# Nanobody designs against a bacteriocin immunity protein

The target is a bacterial bacteriocin immunity protein: MKNNKFFNKILELTETALATPEIKKDKNLCEILEKVKDSAAKGEFYYDYKKEFQPAISGFTIRNGFSTPKVLLELLAEVKTPKAWSGL

Starting nanobody, numbered sequentially along the chain: EVQLVESGGGVVQPGRSLRLSCAASGFTDDDSYMHWVRQAPGKGLEWIGWISSDGDTNYNPSLKSLVTISRDDSTNTLYLQMNSLRAEDTAIYYCARDEFSESGGLFFYWGKGTLVTVSS

In silico complex, binder last:
Amino acid sequence: MKNNKFFNKILELTETALATPEIKKDKNLCEILEKVKDSAAKGEFYYDYKKEFQPAISGFTIRNGFSTPKVLLELLAEVKTPKAWSGL
Amino acid sequence: EVQLVESGGGVVQPGRSLRLSCAASGFTDDDSYMHWVRQAPGKGLEWIGWISSDGDTNYNPSLKSLVTISRDDSTNTLYLQMNSLRAEDTAIYYCARDEFSESGGLFFYWGKGTLVTVSS
Repeated sequence: MKNNKFFNKILELTETALATPEIKKDKNLCEILEKVKDSAAKGEFYYDYKKEFQPAISGFTIRNGFSTPKVLLELLAEVKTPKAWSGL
Repeated sequence: EVQLVESGGGVVQPGRSLRLSCAASGFTDDDSYMHWVRQAPGKGLEWIGWISSDGDTNYNPSLKSLVTISRDDSTNTLYLQMNSLRAEDTAIYYCARDEFSESGGLFFYWGKGTLVTVSS
């Protein structure tokens, strides 16, 4: 699979995020992270059609003193909301 | 430039409802989300919820039964409907817009806030 390194990166990032104590307390963010992890485990791109990923991270950030863990920023850069030409 | 202006605050009696507004300008809704946040006297910020450009919402579980976020795209206005207000809902209420870039990270634009006082 040509994207094995990409999916392994996403798996590592999601596993790191899900192990982070502050993140583990945020059930909504964890639910979304599990979806991203499961997609990567299957070798499939996660497409955020519900536009829920960025605002979940923003909500977490607001609740945790405006400090966004680097792992979440890296995941946000890799997981994009679909656009007209971005992933048909 | 991004501008967010909240309004609709004031003194209300316990048990009443109140609708706050946030007039927004200076940006596109693409890849951005709008949030309501409040700060009670002497407390930290409490996130209330968000709304997407498509109208999807998500709420702080502790407030979900008391609040509703909506938007009117024709006026570019965000609303927060609050019901069954209590003294502990006394706070400054802010709207906020998030933006993300790989170079800048996660960034927020804030309104000035509008004060809600719930008092007999």

All structures and binding outcomes here come from computed predictions, not measurements.

## Asp31 to Tyr and Phe100 to Gln

Binder Asp31 forms a salt bridge with target Lys83, while binder Phe100 rests on target Leu73, Leu76 and Ala77. The mutant with Tyr31 and Gln100 is classified as affinity-reducing in the prediction, so the starting design remains the current lead. No reliable binding pose emerges. Losing the charge pair or putting a polar amide on a hydrophobic patch could each be responsible.

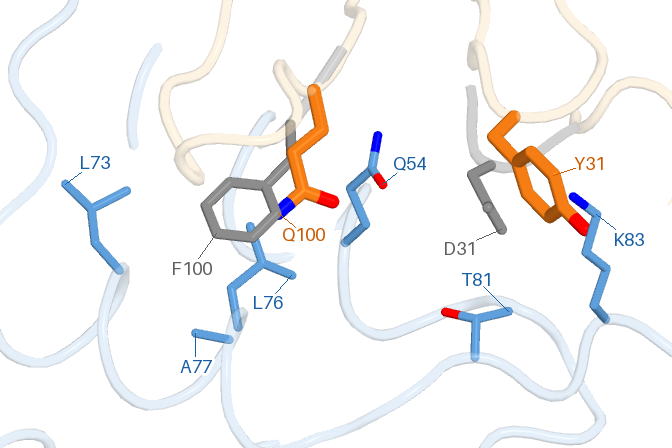
Asp31 to Tyr and Phe100 to Gln, with old side chains gray, new ones orange, and target residues including Leu73, Leu76 and Lys83 blue. These views use one predicted model apiece and draw its polar contacts as dashes; a bond that most other predictions lack is treated as absent in the text.

## Asp54 to Ala and Phe100 to Tyr

In the binder's CDR2, Asp54 pairs with target Lys51; in CDR3, Phe100 covers the leucine patch. Replacing them with Ala and Tyr leaves the predicted hold looser than the current lead's. The model cannot place this mutant confidently. Burying a hydroxyl among leucines may be costly, but that effect cannot be separated from the alanine's.

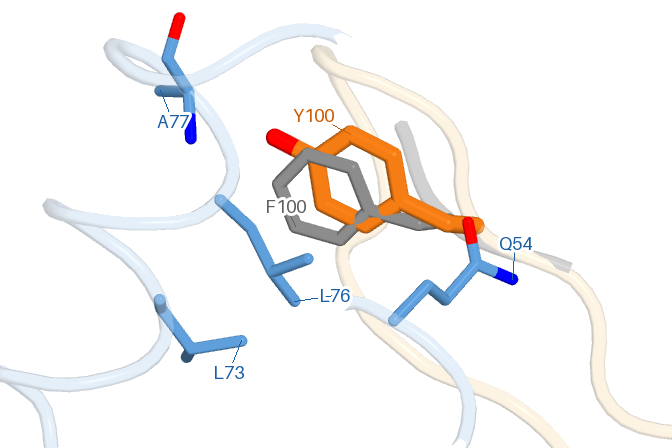
Phe100 to Tyr beside target Gln54, Leu73, Leu76 and Ala77.

## Tyr33 to Asn and Trp50 to Phe

Tyr33 in CDR1 touches target Lys51, Gln54 and Pro55 and hydrogen-bonds to the Lys51 backbone. Trp50 in CDR2 lies against target Glu52 and Pro55. With Asn33 and Phe50, the binder ends up binding better in the model, and this mutant becomes the current lead. Asn33 touches only Pro55, while Phe50 keeps both of the tryptophan's partners. Smaller side chains may settle more easily around the proline, though the contacts alone do not explain the gain.

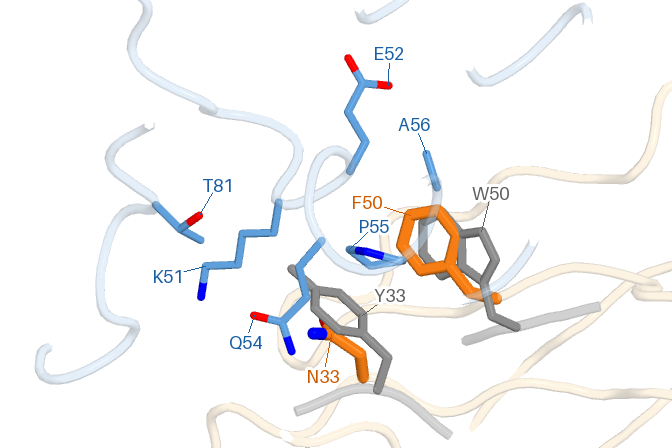
Tyr33 to Asn and Trp50 to Phe around target Lys51, Glu52, Gln54 and Pro55.

## Phe50 to Trp and Glu102 to Asp

Binder Phe50 meets target Glu52 and Pro55, and Glu102 in CDR3 reaches target Ala77. Introducing Trp50 and Asp102 leaves the predicted stability of the complex about unchanged, and neither is kept. Trp50 has the same partners, while Asp102 only grazes Ala77. Binder His35 gains contact with target Ile62, and binder Asp98 loses its packing against target Gln54. Either ring seems acceptable at position 50.

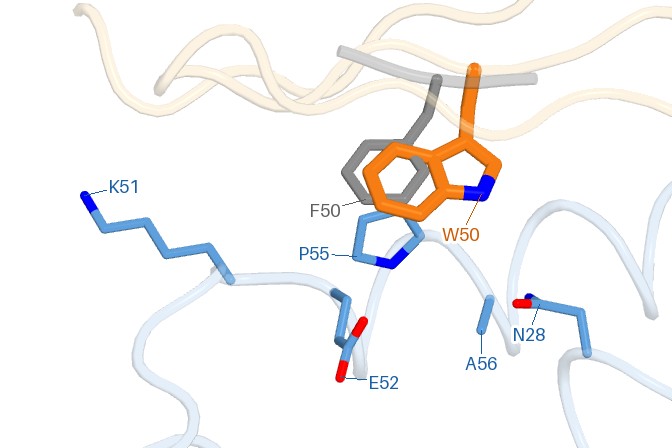
Phe50 to Trp near target Glu52, Pro55 and Ala56.

## Asp56 to Glu and Phe100 to Ile

Asp56 in CDR2 just brushes target Lys50, and binder Phe100 spans target Leu73, Leu76 and Ala77. The mutant with Glu56 and Ile100 is expected to bind less avidly than the current lead.

Glu56 now lies against Lys50, and binder Asn58 against target Asn28. Ile100 keeps Leu76 but trades its other partners for target Gln54 and Lys80. Binder Phe50, Glu102 and Phe108 lose contact with target Glu52, Ala77 and Thr61, respectively. A branched side chain may cover the hydrophobic patch less well than a flat ring.

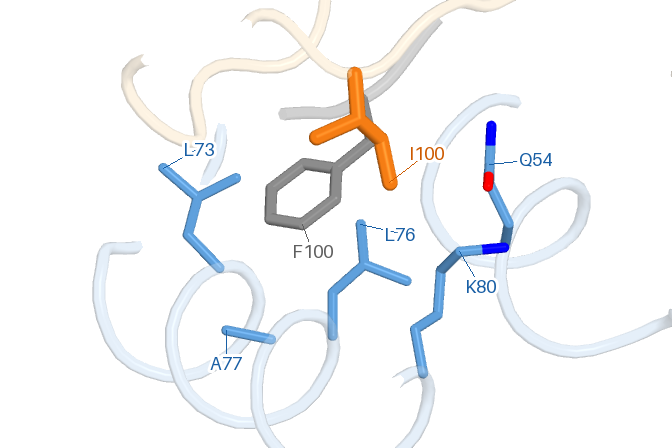
Phe100 to Ile among target Gln54, Leu73, Leu76, Ala77 and Lys80.

## Asp56 to Gly and Phe108 to His

Binder Asp56 has only a glancing contact with target Lys50, whereas Phe108 in CDR3 nestles among target Ser58, Thr61, Ile62 and Phe66. With Gly56 and His108, the computed classification is strongly affinity-reducing. The docking arrangement is uncertain. Polar histidine probably suits this largely nonpolar site poorly, and glycine may also loosen CDR2.

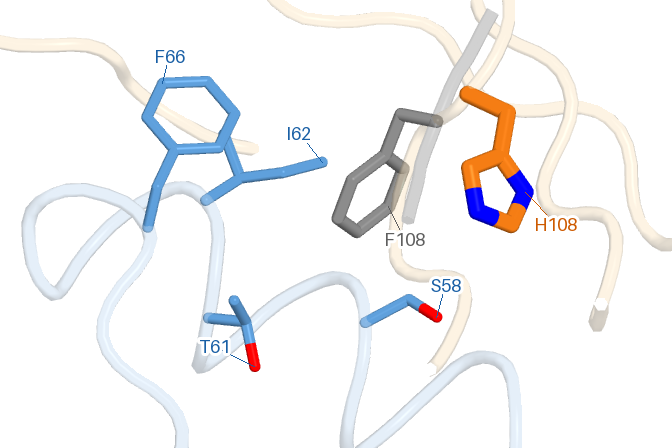
Phe108 to His, overlaid on the current lead's pose, with target Ser58, Thr61, Ile62 and Phe66.

## Asn33 to Tyr and Glu99 to Val

Binder Asn33 contacts target Pro55, and Glu99 in CDR3 scarcely reaches target Gln54. Replacing them with Tyr and Val leaves the modelled hold about as it was, so the current lead stands. Tyr33 adds contacts with target Lys51 and Gln54, while Val99 stays marginal. Extra contact at position 33 apparently need not bring extra predicted affinity.

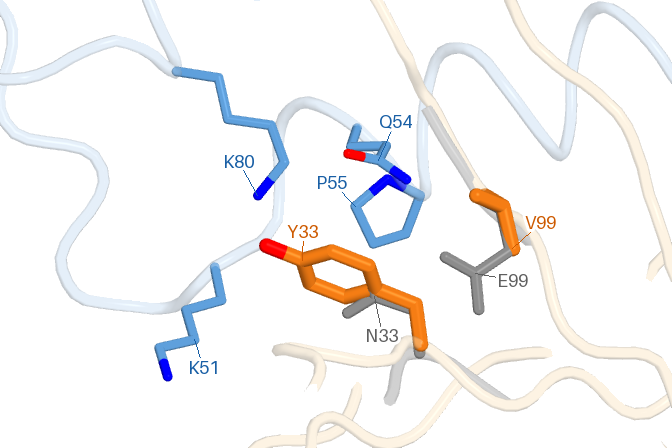
Asn33 to Tyr and Glu99 to Val beside target Lys51, Gln54, Pro55 and Lys80.

## Asp98 to Glu and Glu99 to Asp

Asp98 in CDR3 hydrogen-bonds to target Gln54 and Ser58, and neighbouring binder Glu99 skims Gln54. With the two acids exchanged, the binder ends up binding far worse in the prediction. No dependable pose is found. Net charge is preserved, so geometry is the likely cause: the longer Glu98 may overshoot both hydrogen-bond partners.

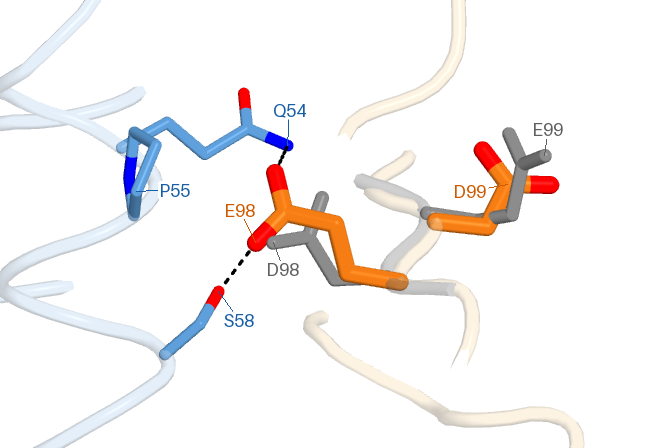
Asp98 to Glu and Glu99 to Asp facing target Gln54, Pro55 and Ser58.

## Phe50 to Tyr and Ser52 to Glu

In CDR2, Phe50 sits against target Glu52 and Pro55, and Ser52 lightly touches target Lys50 and Lys51. Introducing Tyr and Glu at these positions is predicted to destabilize the complex greatly. The mutant has no trustworthy placement. Although nearby lysines might favor an acid, the larger glutamate or the added hydroxyl could crowd the site.

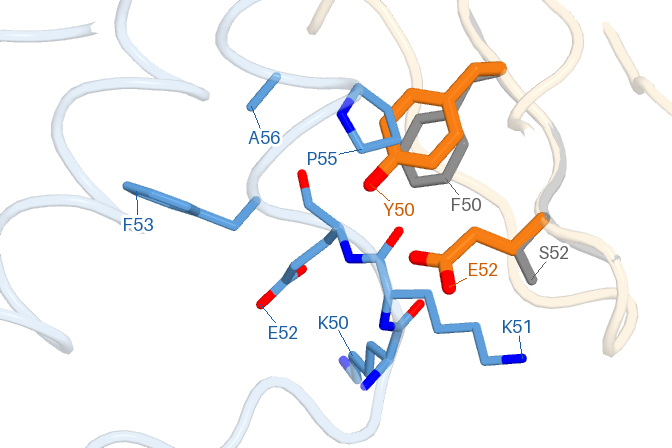
Phe50 to Tyr and Ser52 to Glu, overlaid on the current lead's pose, along target Lys50, Lys51, Glu52 and Pro55.

## Asp31 to Tyr and Leu106 to Lys

In the current lead, Asp31 forms a salt bridge with target Lys51, and Leu106 in CDR3 contacts target Ile57 and Thr61. The mutant with Tyr31 and Lys106 is expected to bind far less avidly. Its pose is unresolved. Burying a charge beside Ile57 is a plausible penalty, though Tyr31 may contribute.

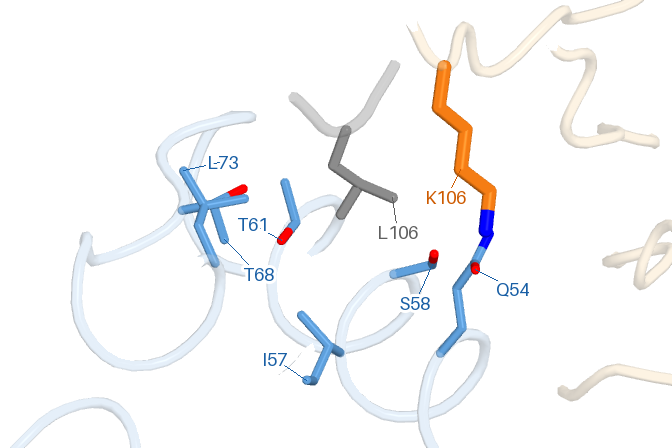
Leu106 to Lys, overlaid on the current lead's pose, near target Ile57, Ser58 and Thr61.

## Asn33 to Thr and Asp54 to Tyr

Binder Asn33 touches target Pro55, and binder Asp54 makes a salt bridge to target Lys51. The mutant with Thr33 and Tyr54 receives a predicted classification of affinity-reducing. Both positions keep their partners, but the salt bridge is gone. Tyrosine may be too bulky here, or branched threonine may fit less well; the contacts do not settle it.

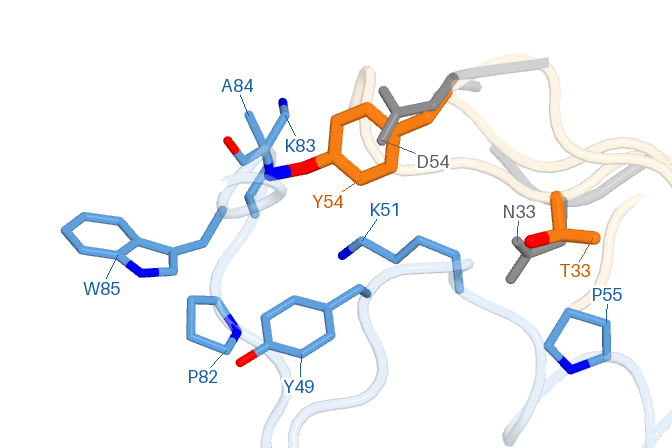
Asp54 to Tyr and Asn33 to Thr with target residues including Tyr49, Lys51, Pro55 and Trp85.

## Asp98 to Tyr and Glu102 to Ile

Binder Asp98 hydrogen-bonds to target Gln54 and Ser58, while binder Glu102 leans on target Ala77. Replacing them with Tyr and Ile leaves the computed hold much looser than the current lead's. New contacts cannot be assigned with confidence. A large ring probably cannot reproduce aspartate's compact hydrogen bonding.

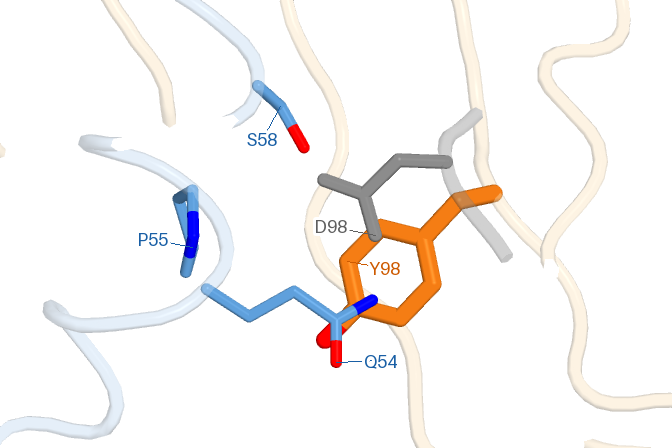
Asp98 to Tyr, overlaid on the current lead's pose, against target Gln54, Pro55 and Ser58.

## Asp54 to Ser and Asn58 to Asp

In CDR2, Asp54 pairs with target Lys51, and Asn58 hydrogen-bonds to target Asn28. With Ser54 and Asp58, the binder ends up binding better in the model, making this mutant the current lead.

Ser54 still touches Lys51, and both it and binder Ser52 now hydrogen-bond to the backbone of target Lys50. Asp58 keeps the bond to Asn28 and also packs against it. Binder Asp98 and Phe100 lose packing against target Gln54 and Leu73, respectively. A small hydroxyl side chain may draw CDR2 toward the target backbone and offset the lost salt bridge, but neither replacement can take sole credit.

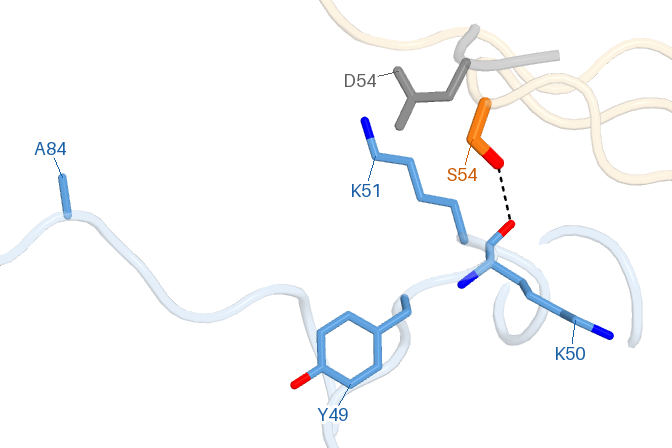
Asp54 to Ser beside target Tyr49, Lys50, Lys51 and Ala84.

## Asp31 to Glu and Leu106 to Tyr

Binder Asp31 pairs with target Lys51, and binder Leu106 rests on target Thr61. The predicted outcome of introducing Glu31 and Tyr106 is a greatly destabilized complex. No convincing pose appears. Since Glu31 preserves the charge, tyrosine's bulk at position 106 seems the likelier cause.

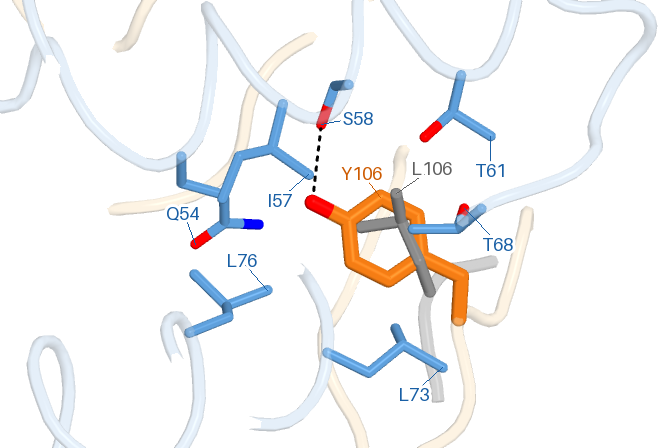
Leu106 to Tyr near target Ile57, Thr61, Thr68 and Leu73.

## Phe50 to Leu and Phe100 to Tyr

Binder Phe50 now contacts target Pro55 and Ala56, and binder Phe100 covers target Leu76 and Ala77. The mutant with Leu50 and Tyr100 is expected to bind far less avidly than the current lead. The model settles on no clear arrangement. Removing one ring and adding a hydroxyl to the other may disturb both nonpolar contacts.

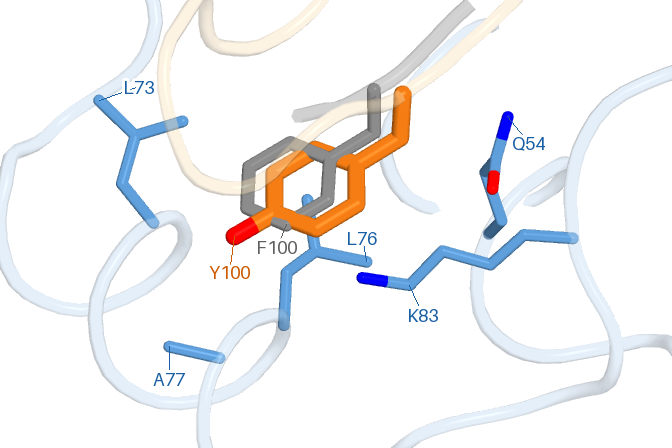
Phe100 to Tyr with target Gln54, Leu73, Leu76, Ala77 and Lys83.

## Asp29 to Tyr and Ser101 to Thr

Neither Asp29 in CDR1 nor Ser101 in CDR3 touches the target consistently. The mutant with Tyr29 and Thr101 is classified as strongly affinity-enhancing in the prediction and becomes the current lead. The new residues make no lasting contact either. Binder Asp31 loses its salt bridge to target Lys51, and binder His35 its contact with target Ile62. The contacts do not explain the gain; a change in loop shape is one possibility.

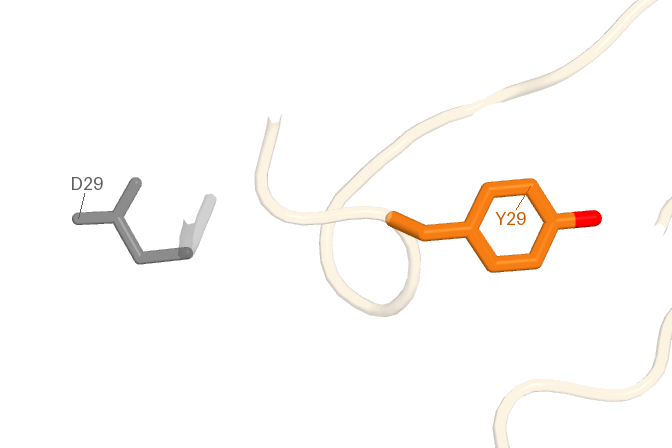
Asp29 to Tyr, with the previous binder overlaid on the new pose and no target residue close enough to draw.

## Asp98 to Asn and Phe100 to Tyr

Binder Asp98 hydrogen-bonds to target Gln54 and Ser58, and binder Phe100 lies across target Leu73, Leu76 and Ala77. Replacing them with Asn and Tyr leaves the predicted hold much looser than the current lead's. No reliable pose results. Asparagine loses the charge and swaps an acceptor for a donor, which may disrupt the hydrogen bonds, while tyrosine again brings polarity to the leucine patch.

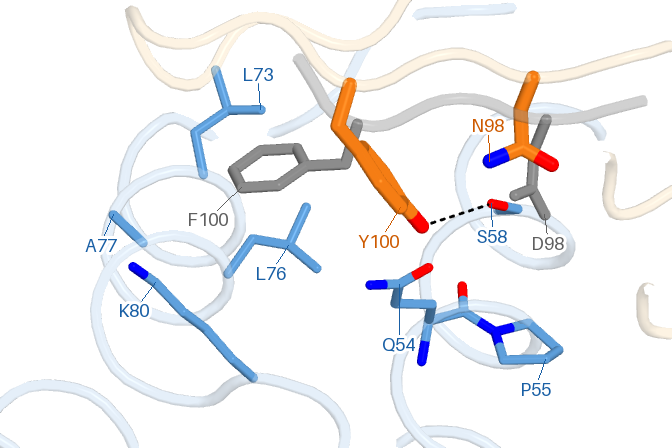
Phe100 to Tyr and Asp98 to Asn near target Gln54, Ser58, Leu73, Leu76 and Ala77.

## The resulting design

The best design overall is: EVQLVESGGGVVQPGRSLRLSCAASGFTYDDSNMHWVRQAPGKGLEWIGFISSSGDTDYNPSLKSLVTISRDDSTNTLYLQMNSLRAEDTAIYYCARDEFTESGGLFFYWGKGTLVTVSS

It carries Asp29 to Tyr, Tyr33 to Asn, Trp50 to Phe, Asp54 to Ser, Asn58 to Asp and Ser101 to Thr. Its interface is confidently modelled, and it is predicted to bind far better than the start.

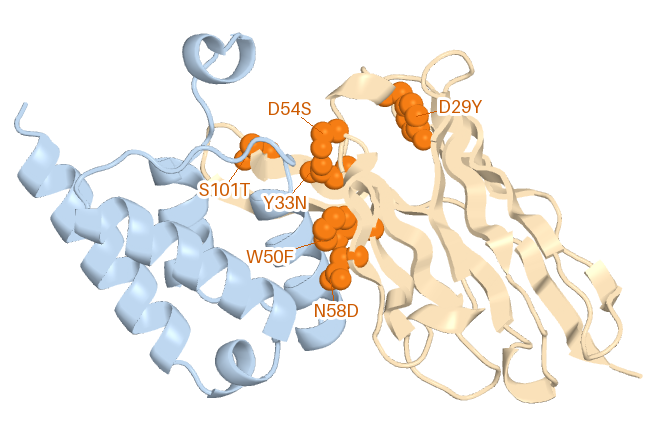
The whole final complex, with the target pale blue, the binder pale orange and side chains that differ from the start as orange spheres.

## What this target wants from a binder

The predictions favor a CDR3 with one short acid among nonpolar side chains. Binder Asp98 hydrogen-bonds to target Gln54 and Ser58, Phe100 covers target Leu73, Leu76 and Ala77, Leu106 meets target Ile57, and Phe108 sits against target Thr61, Ile62 and Phe66. Framework Val37, Leu45, Trp47 and Trp110 extend the hydrophobic surface around target Ile62 and Phe66, though no mutant tests them.

Around target Pro55, the models favor Phe or Trp at binder position 50 and Asn or Tyr at 33. Small polar residues suit the adjoining stretch of CDR2, where Ser52 and Ser54 bond to the backbone of target Lys50, and Asp58 to target Asn28. The starting salt bridges appear dispensable. Binder Tyr29 and Thr101 are worth keeping together despite having no steady target contact.

Because replacements come in pairs, each individual preference is an inference. Within that limit, the predictions argue against replacing binder Asp98 or Phe100 even conservatively, placing a charge or a large ring at 106, making 108 polar, or adding bulk at 52 and 54.